# Side-chain replacements in a nanobody against an AraC-like ligand binding domain

The target was a bacterial AraC-like ligand binding domain-containing protein.

Target sequence: MNKIDFKTFEREALASGHDEALERRWEPNSQQGTHSHPFDAEAVVVQGEMWLTCKGTTRHLLPGDTFTLERGELHEERYGPVGATYWVARRNAVKREQGASTPDEKSVL

Starting nanobody, numbered sequentially along the chain: QLQLVESGGGLVQAGGSMRLSCAASRNSNNSVVGWHRQAPGKQRELVAKIYLDVANYADSVKGRFTISRDNTKNTVYLQMNSLKVEDTAVYYCAAKNFVRGESYWGQGTQVTVSS

Predicted structure:
């Protein structure tokens, strides 16, 4: 029995119109203050744990938990005592497939 | 469209064991597959979920329940041991493929634990 691996995650992400898929590793007890990014993110935690705060609500995320962040959405993150790893699929305005927003909207901002 | 069919529910005495199955109509390996339950008059709650070989459990079932998957059969199992009356509920299988934005639910299977 083969478990899903990052390559399978990436292939499905790209086939679904995401522009890239990444494995992100975070150091123990690290924190990322309030920020946003110009892409949409769909992610799954695969190792460790994290806390994600959006709109005043904090979620404790464990391996197997997923999260979604829309482009421009303010959020902050805190990582547990062993850090965390998540896999993330990203979608941005420049690399839109059919039915997507125009590629130049985000570059003007 | 992915279809999920639960089976294995029924009546069992407290302290007993039961295994639920969730058969998927096609490959669901890139999905988070979970078991949820809803007791009468209560909100549906997550019991256990699995992604890859990583499982997570609600505190109320840790040490008693085990989730596993057999990808050759597209089936996820919930082994329930040391059952208690408060485990009585309808148990639902759910799968979420978060990169495709797709979620699917089964019809539910009743588990009744008698004292």
């Amino acid at each position: 029995m083969n478990k899903i691996d990052f390559k399978t995650f990436e292939r499905e992400a790209l086939a679904s119109g995401h522009d890239e898929a990444l494995e992100r590793r975070w150091e123990p007890n690290s924190q990322q203050g309030t920020h946003s990014h110009p892409f949409d993110a769909e992610a799954v935690v695969v190792q460790g744990e994290m806390w994600l705060t959006c709109k005043g609500t904090t979620r404790h995320l464990l391996p197997g938990d997923t999260f979604t962040l829309e482009r421009g959405e303010l959020h902050e993150e805190r990582y547990g005592p062993v850090g965390a790893t998540y896999w993330v699929a990203r979608r941005n305005a420049v690399k839109r497939e059919q039915g997507a927003s125009t590629p130049d909207e985000k570059s003007v901002l | 469209q992915l279809q999920l069919v639960e089976s294995g529910g029924g009546l069992v005495q407290a302290g007993g064991s039961m295994r639920l199955s969730c058969a998927a109509s096609r490959n669901s390996n890139n999905s988070v597959v979970g078991w949820h339950r809803q007791a009468p008059g209560k909100q549906r709650e997550l019991v256990a979920k699995i992604y890859l070989d990583v499982a997570n459990y609600a505190d109320s079932v840790k040490g008693r329940f085990t989730i596993s998957r057999d990808n050759t059969k597209n089936t996820v199992y919930l082994q329930m041991n040391s059952l208690k009356v408060e485990d009585t509920a309808v148990y639902y299988c759910a799968a979420k493929n978060f990169v495709r934005g797709e979620s699917y639910w089964g019809q539910g299977t009743q588990v009744t634990v008698s004292s």

All structures and effects on binding were a model's predictions, presumably reasonable but never measured.

1. The first mutant carried F98→T in CDR3, where phenylalanine had rested against target F9, E42, A43, V44 and T66. The predicted effect was roughly neutral, and the starting sequence remained the working design. Threonine reached only target F9 and V44, but new contacts elsewhere, including binder Y51 with target V46, may have compensated.

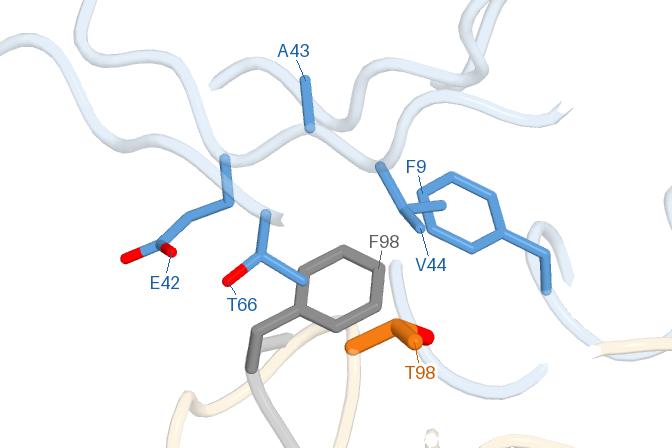
F98→T, with the old side chain gray, the new one orange, and target F9, E42, A43, V44 and T66 blue. In every panel, a dashed line is a polar contact in that particular model; a bond that most other predictions lack is treated as absent in the text.

2. N97→G removed a CDR3 side chain hydrogen-bonded to target E12, while F98→Y added a hydroxyl to the ring lying against target F9 and V44. The modelled interface deteriorated sharply. No reliable pose emerged, leaving the lost bond and a poorly accommodated hydroxyl as possible causes.

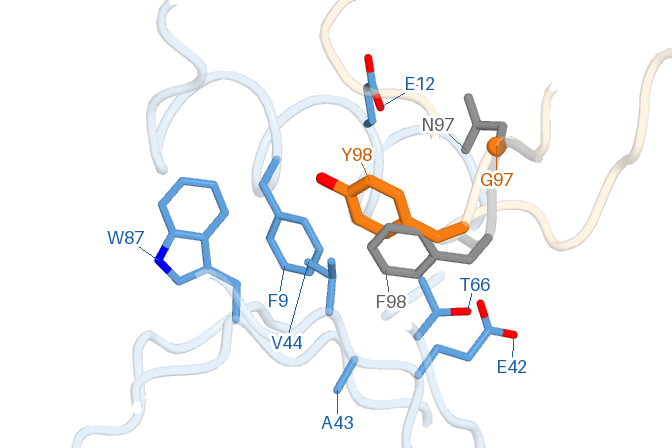
N97→G and F98→Y near target F9, E12 and V44.

3. V54→I enlarged a CDR2 residue that touched target P63. The predicted effect was strongly positive, and this mutant became the working design. Isoleucine retained that contact and also reached target M1 and V46, suggesting that its extra carbon filled hydrophobic space that valine had left open.

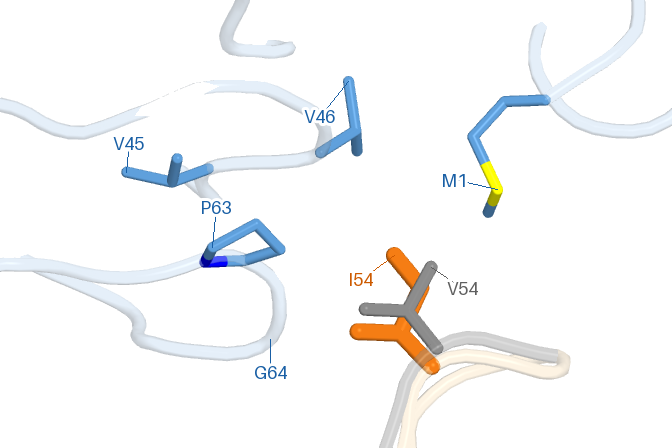
V54→I beside target M1, V46 and P63.

4. Y51→L replaced the CDR2 ring lying against target V44 and W87, and R100→K altered the CDR3 residue that formed a salt bridge with target E12 and touched S16. The modelled interface deteriorated severely. The nanobody could not be placed with confidence, so conserving hydrophobicity and charge was apparently insufficient.

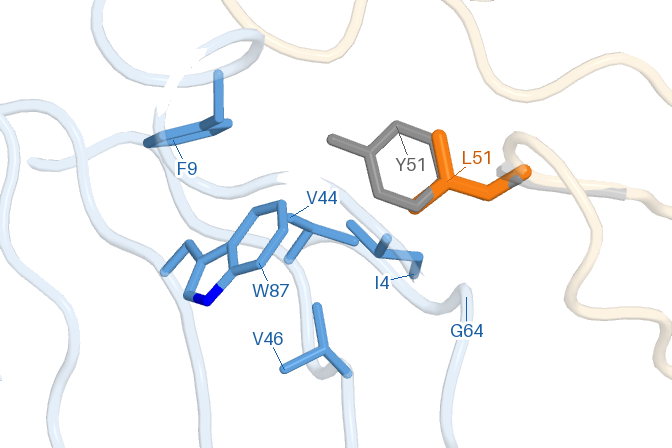
Y51→L near target F9, V44 and W87.

5. L52→N, at a CDR2 position contacting target M1, D5 and W87, was paired with R100→Q at the salt bridge to target E12. Their predicted effect was negative. Asparagine met target K3 and hydrogen-bonded to the backbone of I4, while glutamine only grazed target S16. The new bond probably failed to offset the lost packing and charge pairing.

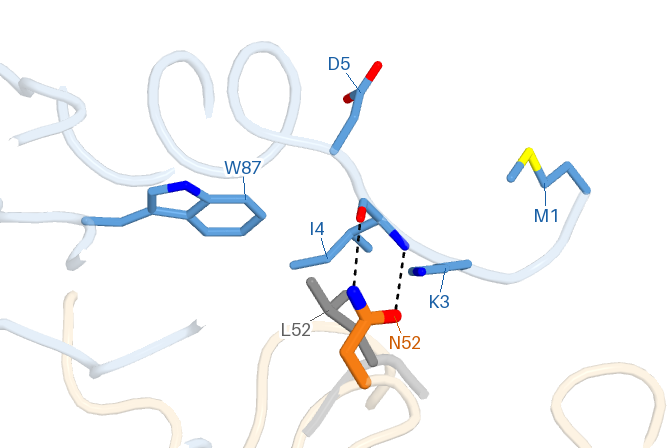
L52→N among target M1, K3, I4, D5 and W87.

6. A55→T in CDR2 and K96→Y in CDR3 changed residues with no persistent target contact. The modelled interface improved, and both replacements entered the working design. Threonine still lacked a steady partner, and tyrosine merely brushed target T66 and T68, so the contacts did little to explain the gain.

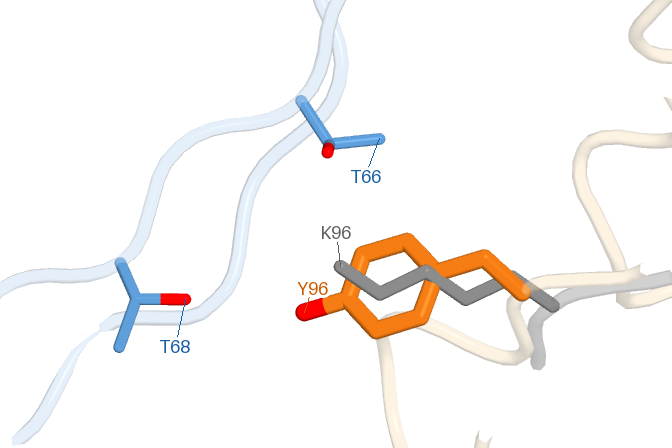
K96→Y beside target T66 and T68.

7. N56→L removed the CDR2 amide hydrogen-bonded to the backbone of target P63, and R100→L removed the charge paired with target E12. The predicted effect was strongly negative. The leucines lay against target L62 and S16, respectively, but nonpolar contact apparently could not substitute for the polar bonds.

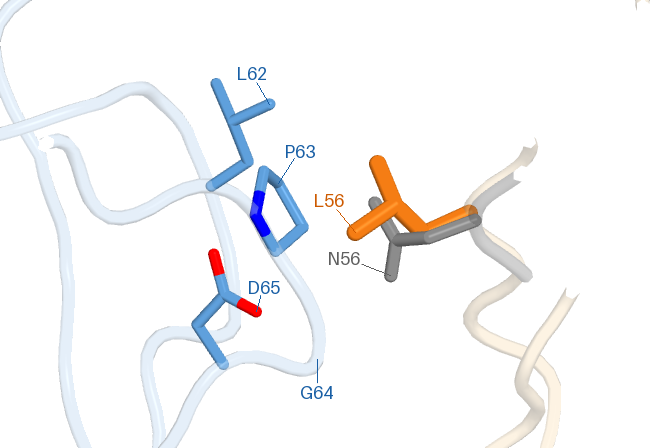
N56→L near target L62, P63, G64 and D65.

8. F98→M exchanged the ring touching target F9, A43, V44 and T66 for a flexible chain, and R100→Q neutralized the partner of target E12. Together they made the modelled interface deteriorate. Methionine preserved much of the packing, whereas glutamine only skimmed target S16, making the missing salt bridge a plausible cause.

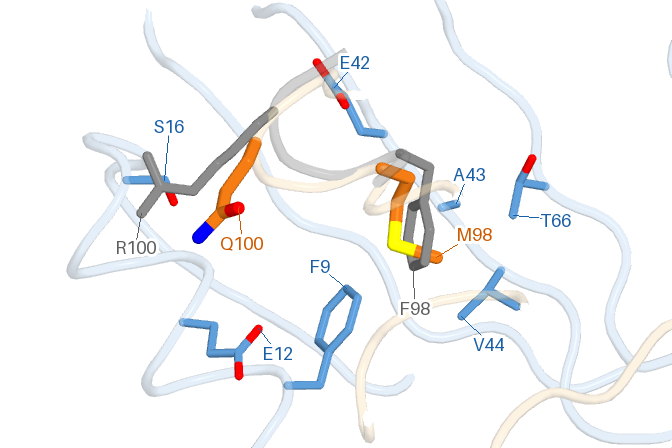
F98→M and R100→Q with target F9, E12, S16, V44 and T66.

9. Y51→L, at the contact with target V44, accompanied V99→L, where CDR3 met target F9, E12 and A13. A large deterioration of the modelled interface followed. Both leucines kept those contacts, with binder L51 adding target G64 and binder L99 adding target H18. However, binder R100 lost its salt bridge, which may have compounded the removal of tyrosine.

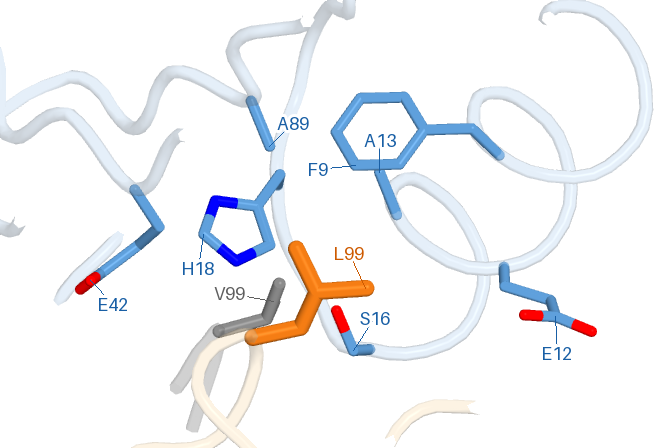
V99→L near target F9, E12, A13 and H18, with the old binder laid onto the new pose.

10. Y51→F removed only the hydroxyl from the ring contacting target V44. The predicted effect was markedly negative. Phenylalanine still touched target V44 and also met W87, so the contacts did not explain the result. The hydroxyl seemed important, although no hydrogen-bond partner was identified.

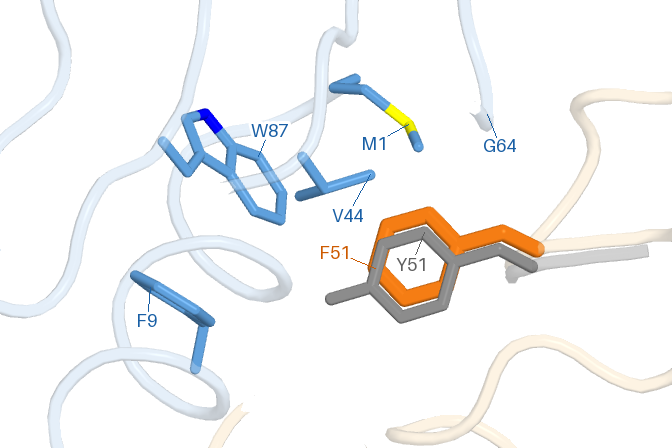
Y51→F beside target V44, G64 and W87.

11. Y96→Q replaced a ring in light contact with target T66 and T68, and F98→K replaced one seated against target F9, A43, V44 and T66. The modelled interface deteriorated greatly. No dependable pose was obtained, possibly because burying a charged lysine on this largely nonpolar patch was costly.

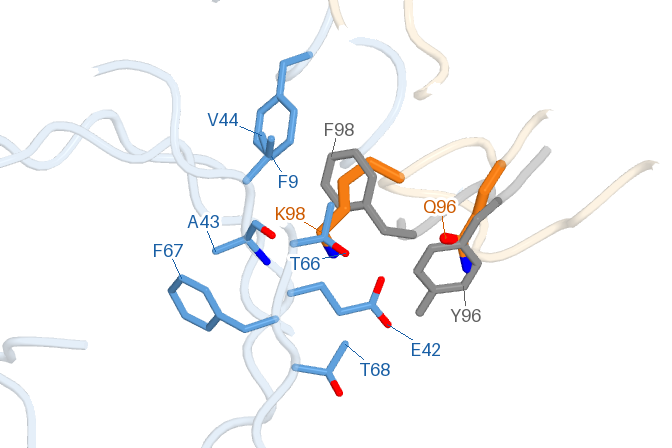
Y96→Q and F98→K near target F9, V44, T66 and T68.

12. N56→F substituted a ring for the amide bonded to the backbone of target P63, while Y96→L changed the residue skimming target T66 and T68. For this pair the predicted effect was negative. Phenylalanine found no lasting contact, leucine scarcely reached target T66, and binder N30 lost its bond to target E12. The forfeited hydrogen bonds probably contributed.

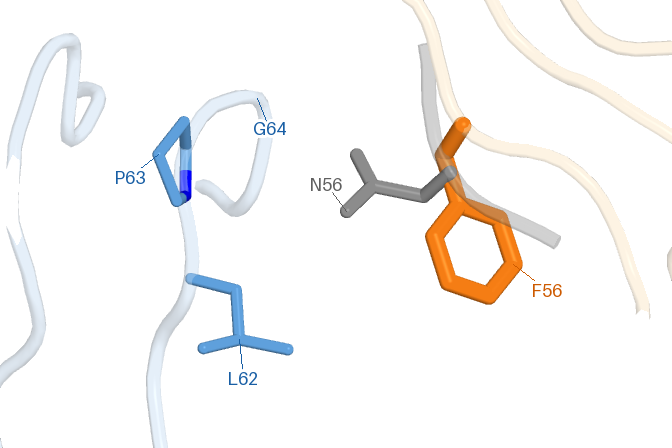
N56→F beside target L62, P63 and G64.

13. N30→F altered the CDR1 residue hydrogen-bonded to target E12, and F98→L removed the ring against target F9, A43, V44 and T66. The modelled interface deteriorated substantially. Binder F30 touched target T8 instead of E12, and leucine lost target F9 while gaining E42. Either change could have been responsible.

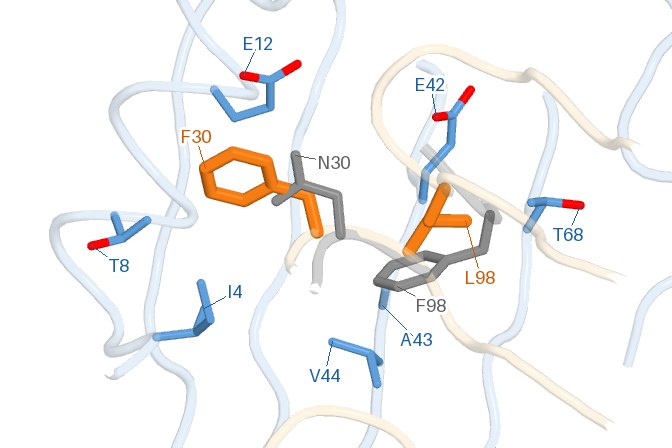
N30→F and F98→L among target T8, E12, E42, A43 and V44.

14. N30→L alone exchanged the amide bonded to target E12 for a similarly sized hydrocarbon. Its predicted effect was negative. Leucine touched target T8 and E12 but could not donate a side-chain hydrogen bond, suggesting that a polar neighbour better suited this carboxylate.

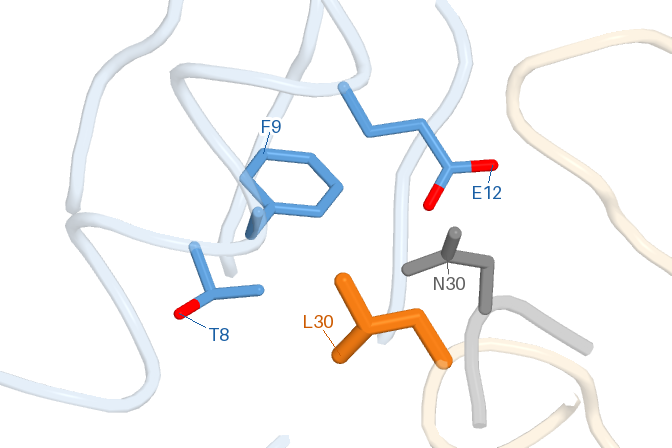
N30→L near target T8, F9 and E12.

15. V33→M changed a CDR1 residue without a stable target contact, and L52→I reshaped one then touching only target W87. The modelled interface improved, and the working design took up both. Isoleucine contacted target M1, D5 and W87, although binder N30 lost its hydrogen bond to target E12. The different branching may have fitted better, but methionine, still without a steady contact, could have helped indirectly.

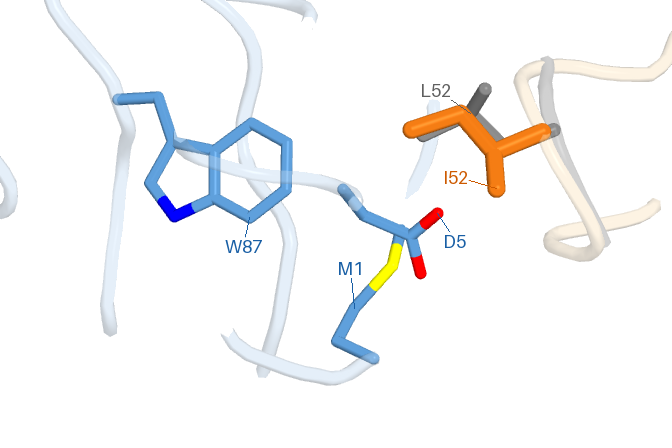
L52→I beside target M1, D5 and W87.

16. N30→F enlarged a residue resting against target E12, while R100→K changed the one bridging to that glutamate and touching target S16. The predicted effect proved negative. Phenylalanine met target T8 and E12, and lysine kept S16 but formed no salt bridge. Arginine's reach and broad charged group may have mattered beyond charge alone.

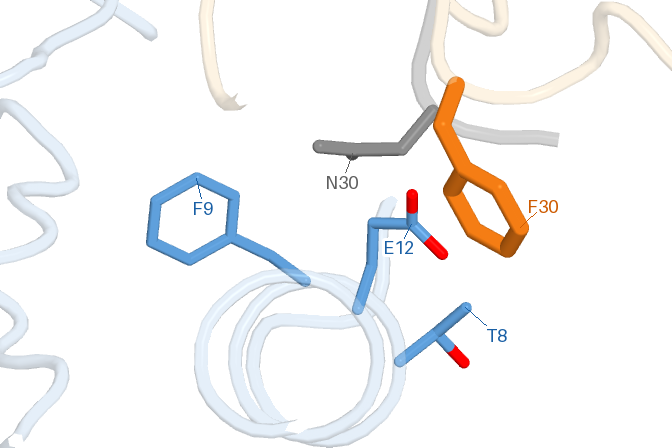
N30→F with target T8, F9 and E12.

17. N97→Y replaced a hydrogen-bond partner of target E12, and V99→N put a polar group where valine had touched target F9, E12 and A13. Here the modelled interface deteriorated sharply. Tyrosine made no sustained contact, while asparagine retained only target A13 and bonded through its own backbone to target E42. That bond was probably a poor exchange for the interactions around target F9 and E12.

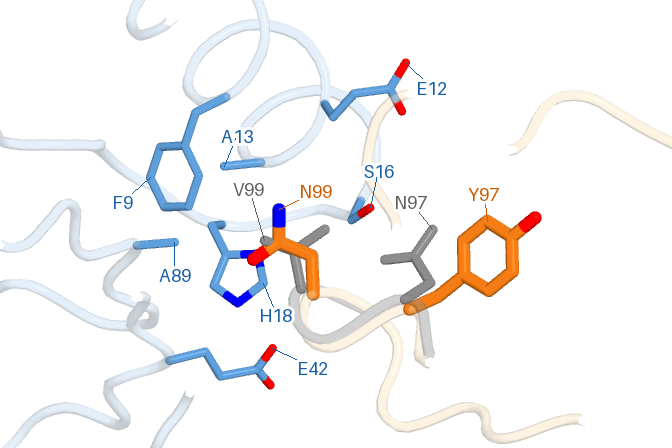
N97→Y and V99→N near target F9, E12, A13 and E42.

18. Y51→L and I52→G reduced neighbouring CDR2 side chains that together covered target M1, D5, V44 and W87. The predicted effect was strongly negative. The pose shifted, leaving leucine against target I4 and glycine faintly touching N2 and I4, while binder N97 lost its bond to target E12. The larger residues had probably helped orient the whole nanobody.

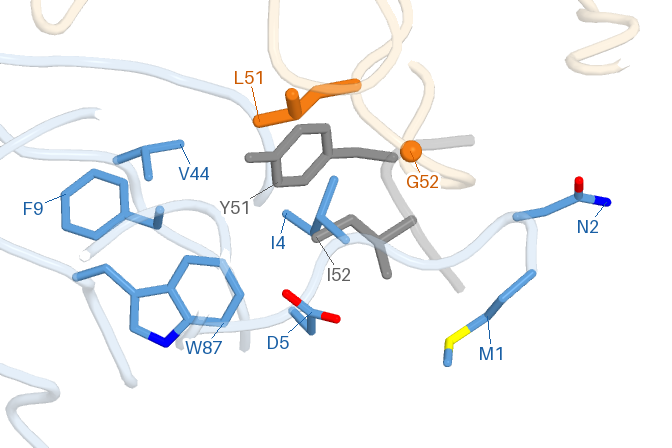
Y51→L and I52→G among target M1, N2, I4, D5, V44 and W87.

The best design was mutant 15, carrying V33→M, L52→I, V54→I, A55→T and K96→Y. Its interface was modelled with confidence and was greatly improved over the start.

Final sequence: QLQLVESGGGLVQAGGSMRLSCAASRNSNNSVMGWHRQAPGKQRELVAKIYIDITNYADSVKGRFTISRDNTKNTVYLQMNSLKVEDTAVYYCAAYNFVRGESYWGQGTQVTVSS

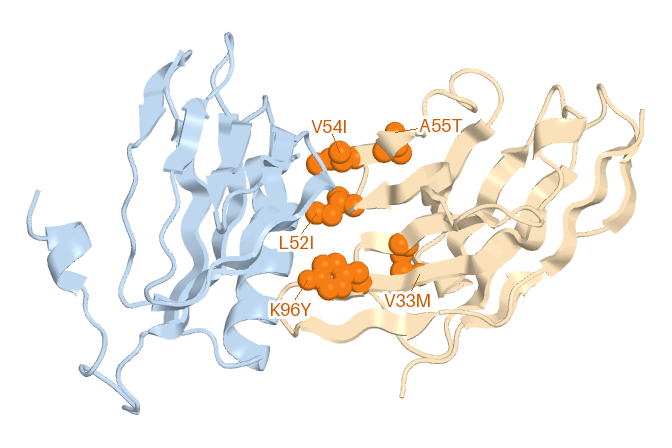
The final complex, with the target pale blue, the binder pale orange and side chains differing from the start as orange spheres.

Overall, the predictions favored branched hydrophobic residues in CDR2: I54 against target M1, V46 and P63, and, less certainly, I52 against target M1, D5 and W87. Beside them, position 51 preferred tyrosine with its hydroxyl intact. In CDR3, F98 and V99 covered the patch around target F9, although threonine was tolerated at 98. Binder M33, T55 and Y96 were favored only as members of pairs.

The preferred polar arrangement placed binder N30, N97 and R100 around target E12, and binder N56 at the backbone of target P63. Binder K49 formed a salt bridge with target D65 but was never varied. Largely on the evidence of paired replacements, the predictions argued against exchanging these asparagines for hydrophobic residues, replacing R100 even with lysine, placing a positive charge at 98, or shrinking the side chains at 51 and 52.